# A minibinder against a Planctomycetaceae VWFA domain-containing protein

The starting design is a 79-residue minibinder that lays two helices against a VWFA domain-containing protein from Planctomycetaceae. All structures and effects of sequence changes described here are computed, not measured.

Target sequence: MTHTDLTDITLVLDRSGSMESVKESTITAFNEFVSSQIEVEGQATMSLVQFDNEYDVLYEAIPIEQVSELTAETFVPRGSTALLDAMGQTIVRTGQRLAAMPEAERPGTVLFVTLTDGAENSSSEYNLHRINEMITEQREKYSWQFLFLAANQDAIATASQFGIGAGQAMTFGASEQGLAGTMSVMKQKVTSMRESRAAGRDMAPISFDETDRKKAMGEPTEKPKRKSRRK

Starting design: DEIKEFLEWTKRQSGALLKTVRWIKAEGDFDEEVYDFLKWYYDFYKEQVNRLAALSSDYPEIVEETREILKEVEEELNS

The binder's first helix follows a largely polar stretch of the target. Its Trp9, Gln13 and Thr20 form hydrogen bonds to the target's Asn152, Gln153 backbone and Asp154, respectively. Binder Trp23 rests on target Ser160 and Gln161, and binder Glu2 on target Pro224.

On the second helix, Phe37 and Leu38 cover a patch around target Ile156 and Ala166, while the binder's Trp40, Tyr41, Phe44 and Tyr45 gather around target Met217. Tyr41 also forms hydrogen bonds to the target's Arg213 and Thr171 backbone. Each step starts from the best design so far.

## 1. Binder positions 6 and 9

The predicted effect of tyrosine in place of Phe6 and threonine in place of Trp9 is a large reduction in binding. Phe6 has no stable contact, whereas Trp9 bonds to target Asn152, which the much shorter threonine may not reach. The variant cannot be placed reliably on the target, however, and neither swap can be blamed alone. Both are dropped.

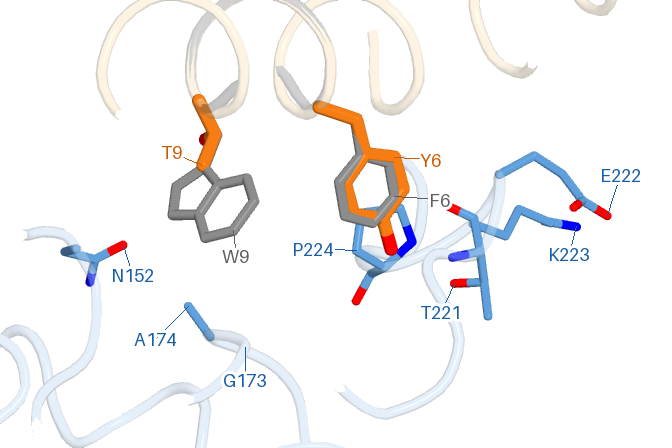
Tyrosine in place of Phe6 and threonine in place of Trp9, overlaid on the earlier pose, with old side chains gray, new ones orange, and target residues including Asn152 and Pro224 blue. These views use one predicted model apiece and draw its polar contacts as dashes; the text goes by what most predictions agree on, which may be fewer bonds.

## 2. Binder positions 3 and 44

Leucine in place of Ile3, with asparagine in place of Phe44, is modelled as a large regression. Ile3 has no regular partner, but Phe44 lies against target Met217, whose nonpolar side chain probably suits a ring better than a small amide. With paired swaps and no dependable pose, that remains an inference. The starting design stands.

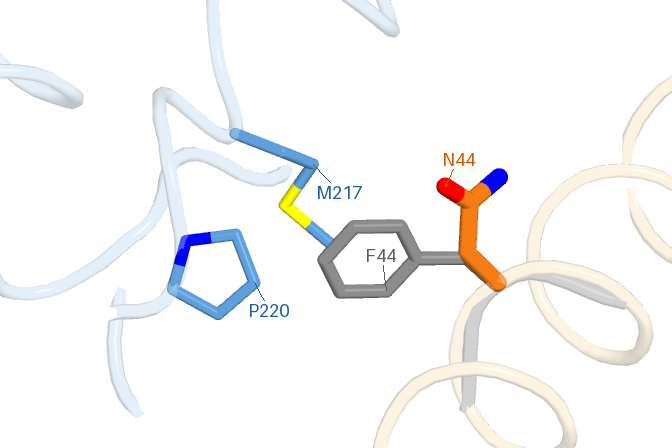
Asparagine in place of Phe44, overlaid on the earlier pose beside target Met217 and Pro220.

## 3. Binder position 6

With threonine in place of Phe6, predicted affinity rises sharply. Neither residue touches the target consistently, so contacts do not explain the gain. A smaller side chain may let the binder's helices settle more favorably. Thr6 is carried forward.

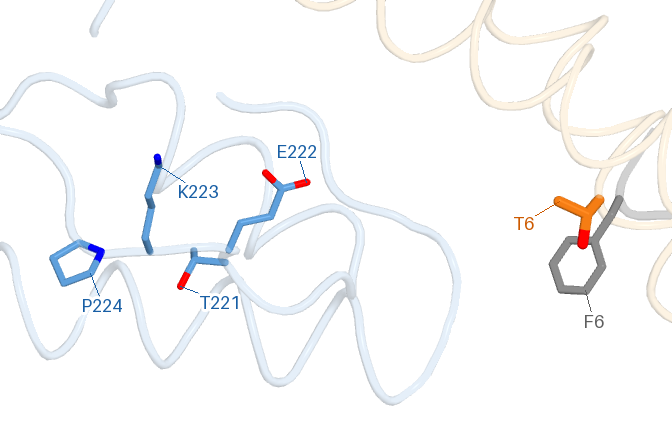
Threonine in place of Phe6, with target Thr221 through Pro224.

## 4. Binder position 37

Isoleucine in place of Phe37 is predicted to make a better binder. The ring touches target Ile156, Ala166, Gly167 and Arg213, and isoleucine keeps all but Gly167. A compact, branched hydrophobic group seems to fit this patch better than a broad ring. Ile37 is kept.

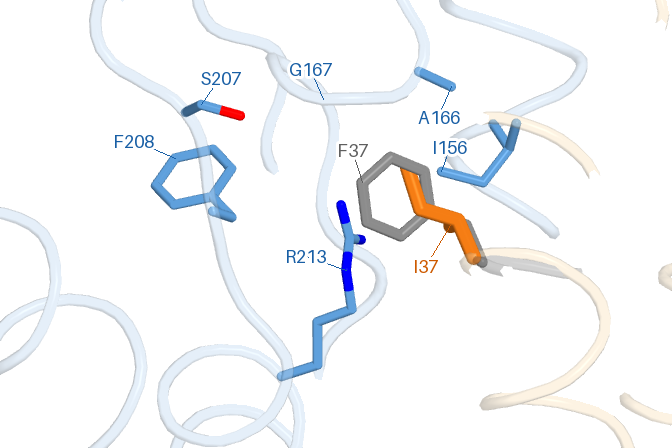
Isoleucine in place of Phe37, among target Ile156, Ala166, Gly167 and Arg213.

## 5. Binder positions 24 and 29

The variant with phenylalanine in place of Ile24 and lysine in place of Asp29 is expected to bind more tightly. Ile24 only grazes target Ile156, while phenylalanine spreads across Ile156, Ala157 and Ser160. In the binder's loop, Lys29 brushes target Ser160, where aspartate has no lasting contact. The wider packing is a plausible cause, though this step does not separate the swaps. Both are carried forward.

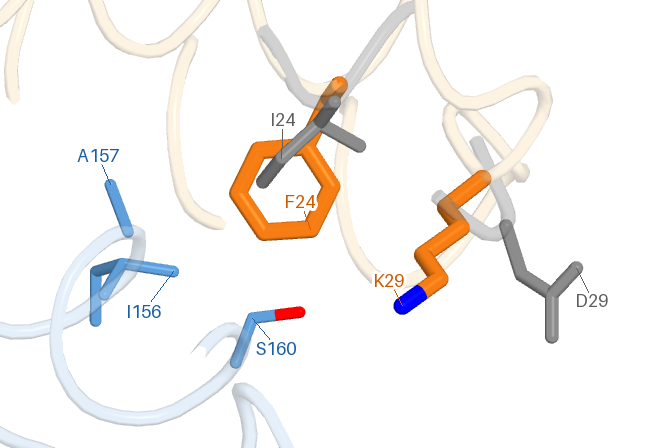
Phenylalanine in place of Ile24 and lysine in place of Asp29, with target Ile156, Ala157 and Ser160.

## 6. Binder position 41

With lysine in place of Tyr41, computed binding is weaker than for the best design so far. Lysine forms a salt bridge with target Asp154 and a hydrogen bond to Thr171, but gives up the ring's packing against target Ile156, Thr171, Arg213 and Met217. Binder Trp9 and Gln13 also lose their hydrogen bonds. The new charge pair apparently does not repay these combined losses, and Tyr41 stays.

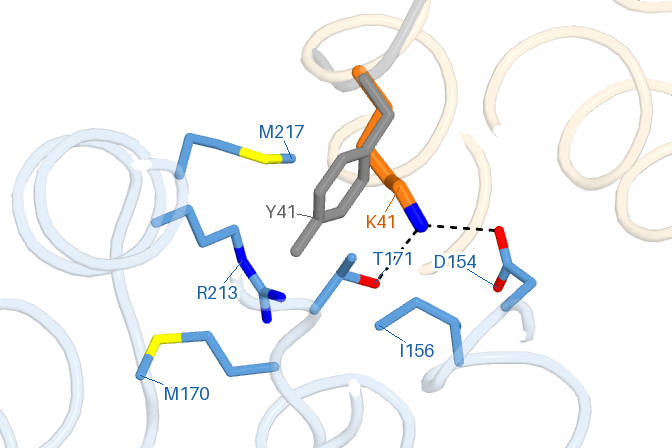
Lysine in place of Tyr41, near target Asp154, Thr171, Arg213 and Met217.

## 7. Binder positions 41 and 48

The predicted effect of glutamate in place of Tyr41 and arginine in place of Gln48 is roughly neutral. Glutamate loses the tyrosine's contacts and sits near the like charge of target Asp154, whose bond to binder Thr20 disappears. Position 48 trades a faint contact with target Pro220 for faint ones with Met217 and Glu219. These contacts do not explain why the pair is tolerated. Neither swap is kept.

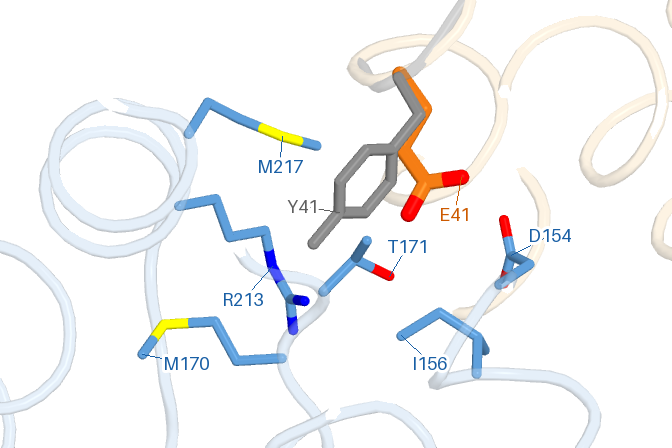
Glutamate in place of Tyr41, near target Asp154, Thr171 and Arg213.

## 8. Binder position 24

Methionine in place of Phe24 brings essentially no change in modelled binding. It still covers target Ile156 and Ser160, though not Ala157, and binder Lys29 gains a hydrogen bond to Ser160. A long hydrophobic side chain seems able to stand in for the ring. Phe24 remains.

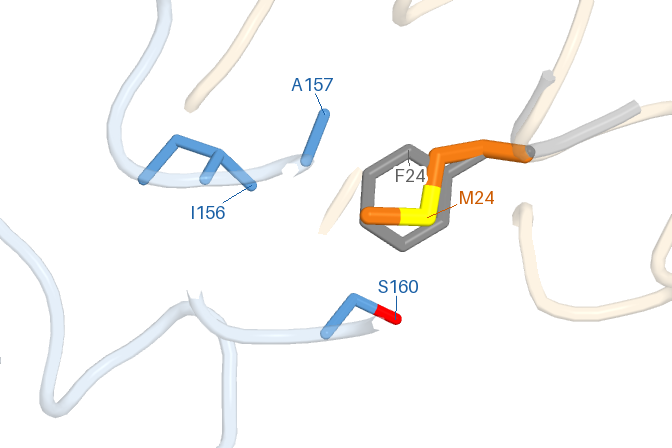
Methionine in place of Phe24, with target Ile156, Ala157 and Ser160.

## 9. Binder position 48

With methionine in place of Gln48, predicted affinity stays about where it is. A glancing contact moves from target Pro220 to Glu219, suggesting a peripheral position. Binder Trp9 loses its bond to target Asn152 and its packing against Gly173 at no evident cost. The swap is set aside.

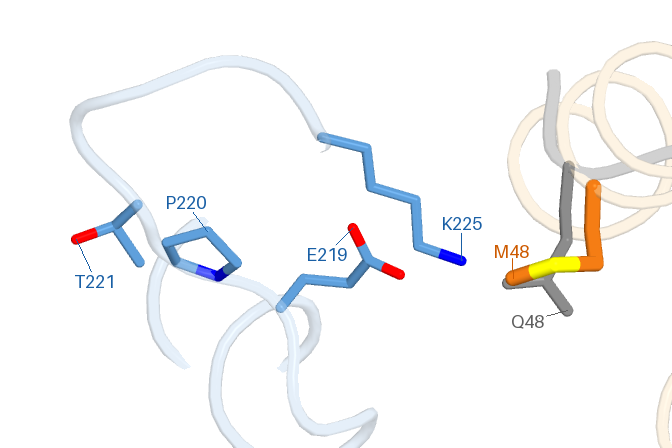
Methionine in place of Gln48, near target Glu219 and Pro220.

## 10. Binder positions 3 and 23

Arginine in place of Ile3 and asparagine in place of Trp23 are predicted to leave binding much the same. Position 3 stays out of contact. Asparagine gives up the tryptophan's hold on target Ser160 and Gln161, and binder Phe24 slips off target Ala157, so this edge of the interface appears forgiving. Neither swap is adopted.

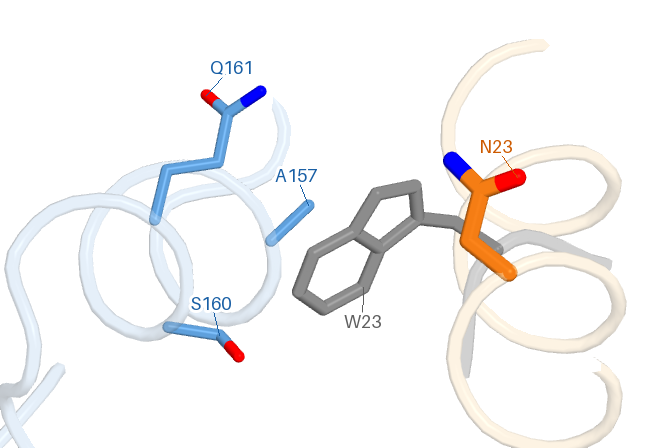
Asparagine in place of Trp23, with target Ala157, Ser160 and Gln161.

## 11. Binder positions 41 and 55

The variant with phenylalanine in place of Tyr41 and lysine in place of Leu55 is expected to bind far less tightly. Phenylalanine meets target Gln153, Thr171 and Met217, but lacks the hydroxyl for the bonds to Thr171 and Arg213. Lysine loses the leucine's contact with target Pro224.

The first helix seems to shift too. Binder Ala16 and Leu17 now touch target Gln153, and Trp23 touches target Ala157, while Trp9 and Thr20 lose their hydrogen bonds. This wider rearrangement may matter more than the hydroxyl alone, since step 7 tolerates losing the tyrosine. The swaps cannot be separated, and both are dropped.

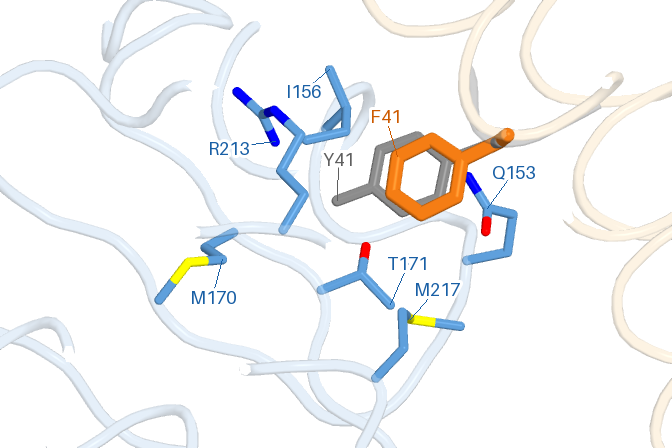
Phenylalanine in place of Tyr41, among target Gln153, Thr171, Arg213 and Met217.

## 12. Binder positions 2 and 40

With phenylalanine in place of Glu2 and tyrosine in place of Trp40, computed binding is about the same. Position 2 loses a marginal contact with target Lys223. Like tryptophan, tyrosine lies along target Glu210, Arg213, Lys214 and Met217, and it adds a hydrogen bond to Glu219. Either ring probably serves to cover the nonpolar stems of these side chains. The best design so far is unchanged.

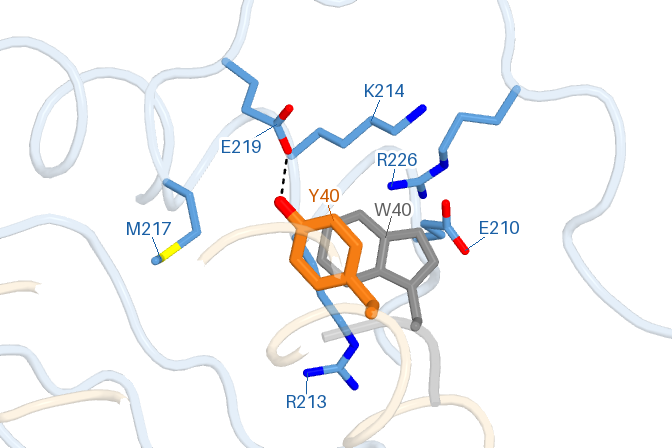
Tyrosine in place of Trp40, with target Glu210, Arg213, Lys214, Met217 and Glu219.

## 13. Binder position 29

The modelled effect of threonine in place of Lys29 is about neutral. The light touch on target Ser160 goes, as does binder Phe24's contact with target Ala157. Lysine itself thus seems unnecessary for the gain in step 5, although removing the aspartate could have contributed. Lys29 stays.

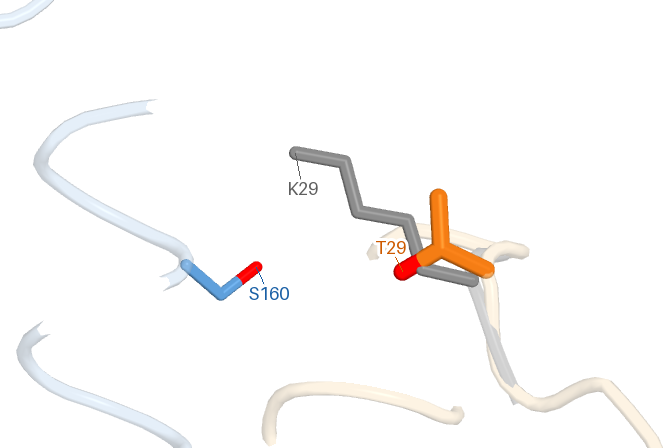
Threonine in place of Lys29, with target Ser160.

## 14. Binder positions 52 and 55

Glycine in place of Leu52, with valine in place of Leu55, gives no clear predicted change. Position 52 has no steady partner either way, and the shorter valine no longer reaches target Pro224. Binder Trp9 again lets go of target Asn152 and Gly173. The Pro224 contact looks dispensable here, but neither swap is kept.

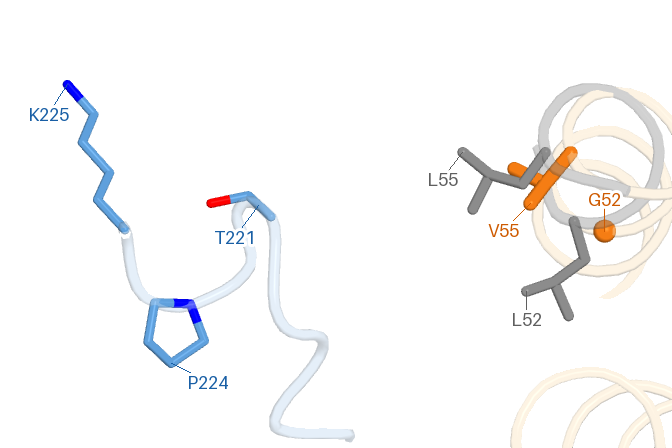
Glycine in place of Leu52 and valine in place of Leu55, with target Thr221, Pro224 and Lys225.

## 15. Binder position 52

With methionine in place of Leu52, expected affinity holds roughly level. Leucine makes no lasting contact and methionine only skims target Arg226, probably burying too little surface to matter. Leu52 remains.

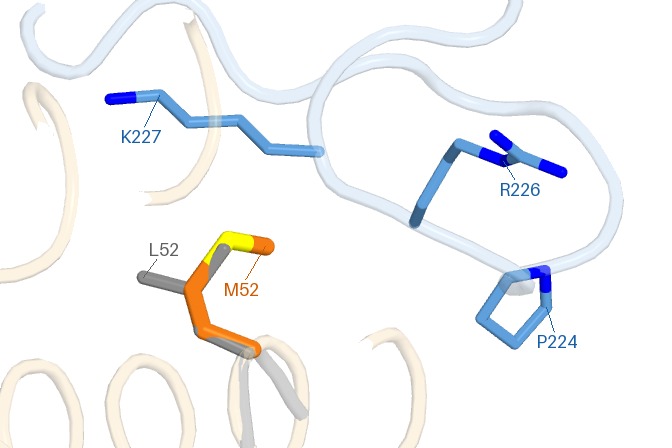
Methionine in place of Leu52, with target Pro224, Arg226 and Lys227.

## 16. Binder position 44

Valine in place of Phe44 is predicted to make a poorer binder. The ring rests on target Met217 and Pro220, valine holds neither, and binder Trp9 loses its bond to target Asn152. Hydrophobic character apparently needs enough reach here, which is also consistent with step 2. Phe44 stays.

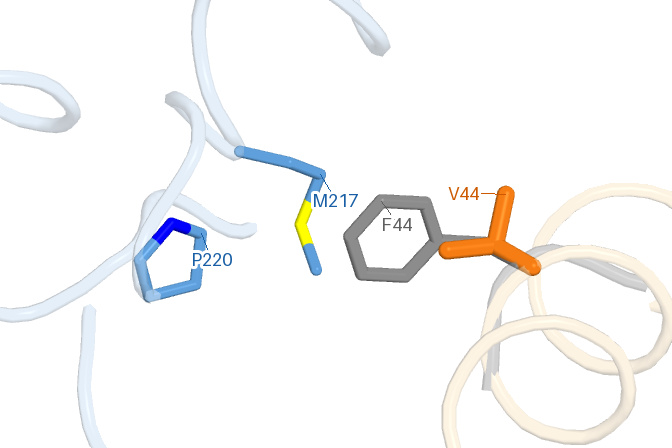
Valine in place of Phe44, with target Met217 and Pro220.

## 17. Binder position 13

The variant with serine in place of Gln13 is expected to bind less tightly. Glutamine lies against target Asn152 and bonds to the Gln153 backbone. Serine touches Gln153 but seems too short to make that bond, and binder Trp9's bond to Asn152 also disappears. Gln13 is retained.

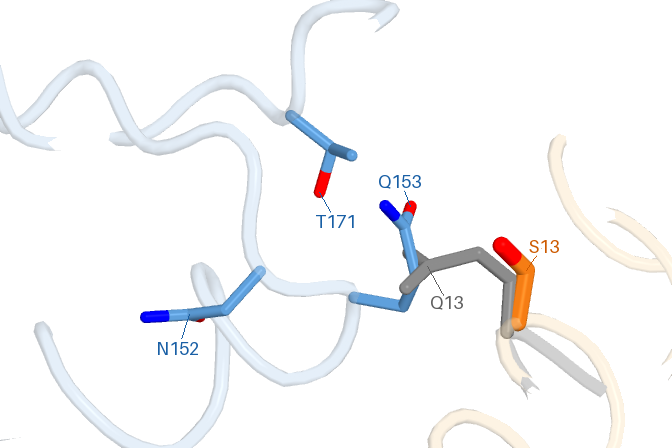
Serine in place of Gln13, with target Asn152, Gln153 and Thr171.

## What this target wants from a binder

The best design overall is that of step 5, carrying Thr6, Phe24, Lys29 and Ile37. Its predicted binding is far better than that of the starting design, and its interface is modelled with confidence.

Final design: DEIKETLEWTKRQSGALLKTVRWFKAEGKFDEEVYDILKWYYDFYKEQVNRLAALSSDYPEIVEETREILKEVEEELNS

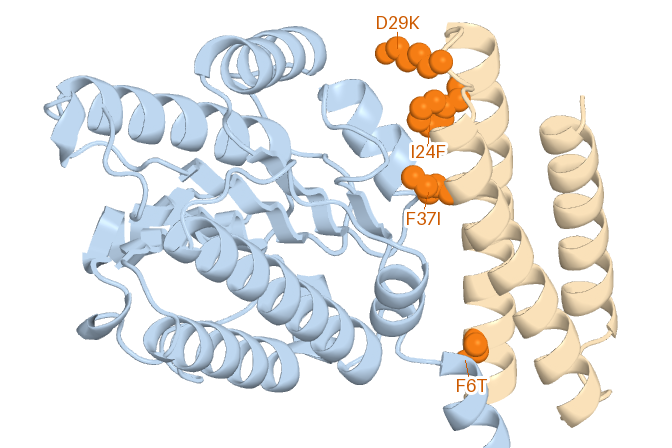
The final complex, with the target pale blue, the binder pale orange and the side chains that differ from the start as orange spheres.

The predictions favor hydrophobic side chains sized to their sites. Around target Ile156, that means a compact isoleucine at binder position 37 and phenylalanine or methionine at 24. Around target Met217, it means tryptophan or tyrosine at 40 and the reach of phenylalanine at 44. Tyrosine at 41 spans both patches and is the best-supported choice, although glutamate paired with Arg48 fares about as well.

On the first helix, the predictions favor glutamine at 13, long enough to bond to the target's backbone, and threonine over phenylalanine at 6, for reasons the contacts leave open. Binder positions 23, 29, 48 and 52 appear tolerant.

They argue against shortening binder residues 13 or 44 and against lysine at 41. Threonine at 9, phenylalanine at 41 and lysine at 55 also deserve caution, though each appears only in a pair of swaps with a large predicted loss.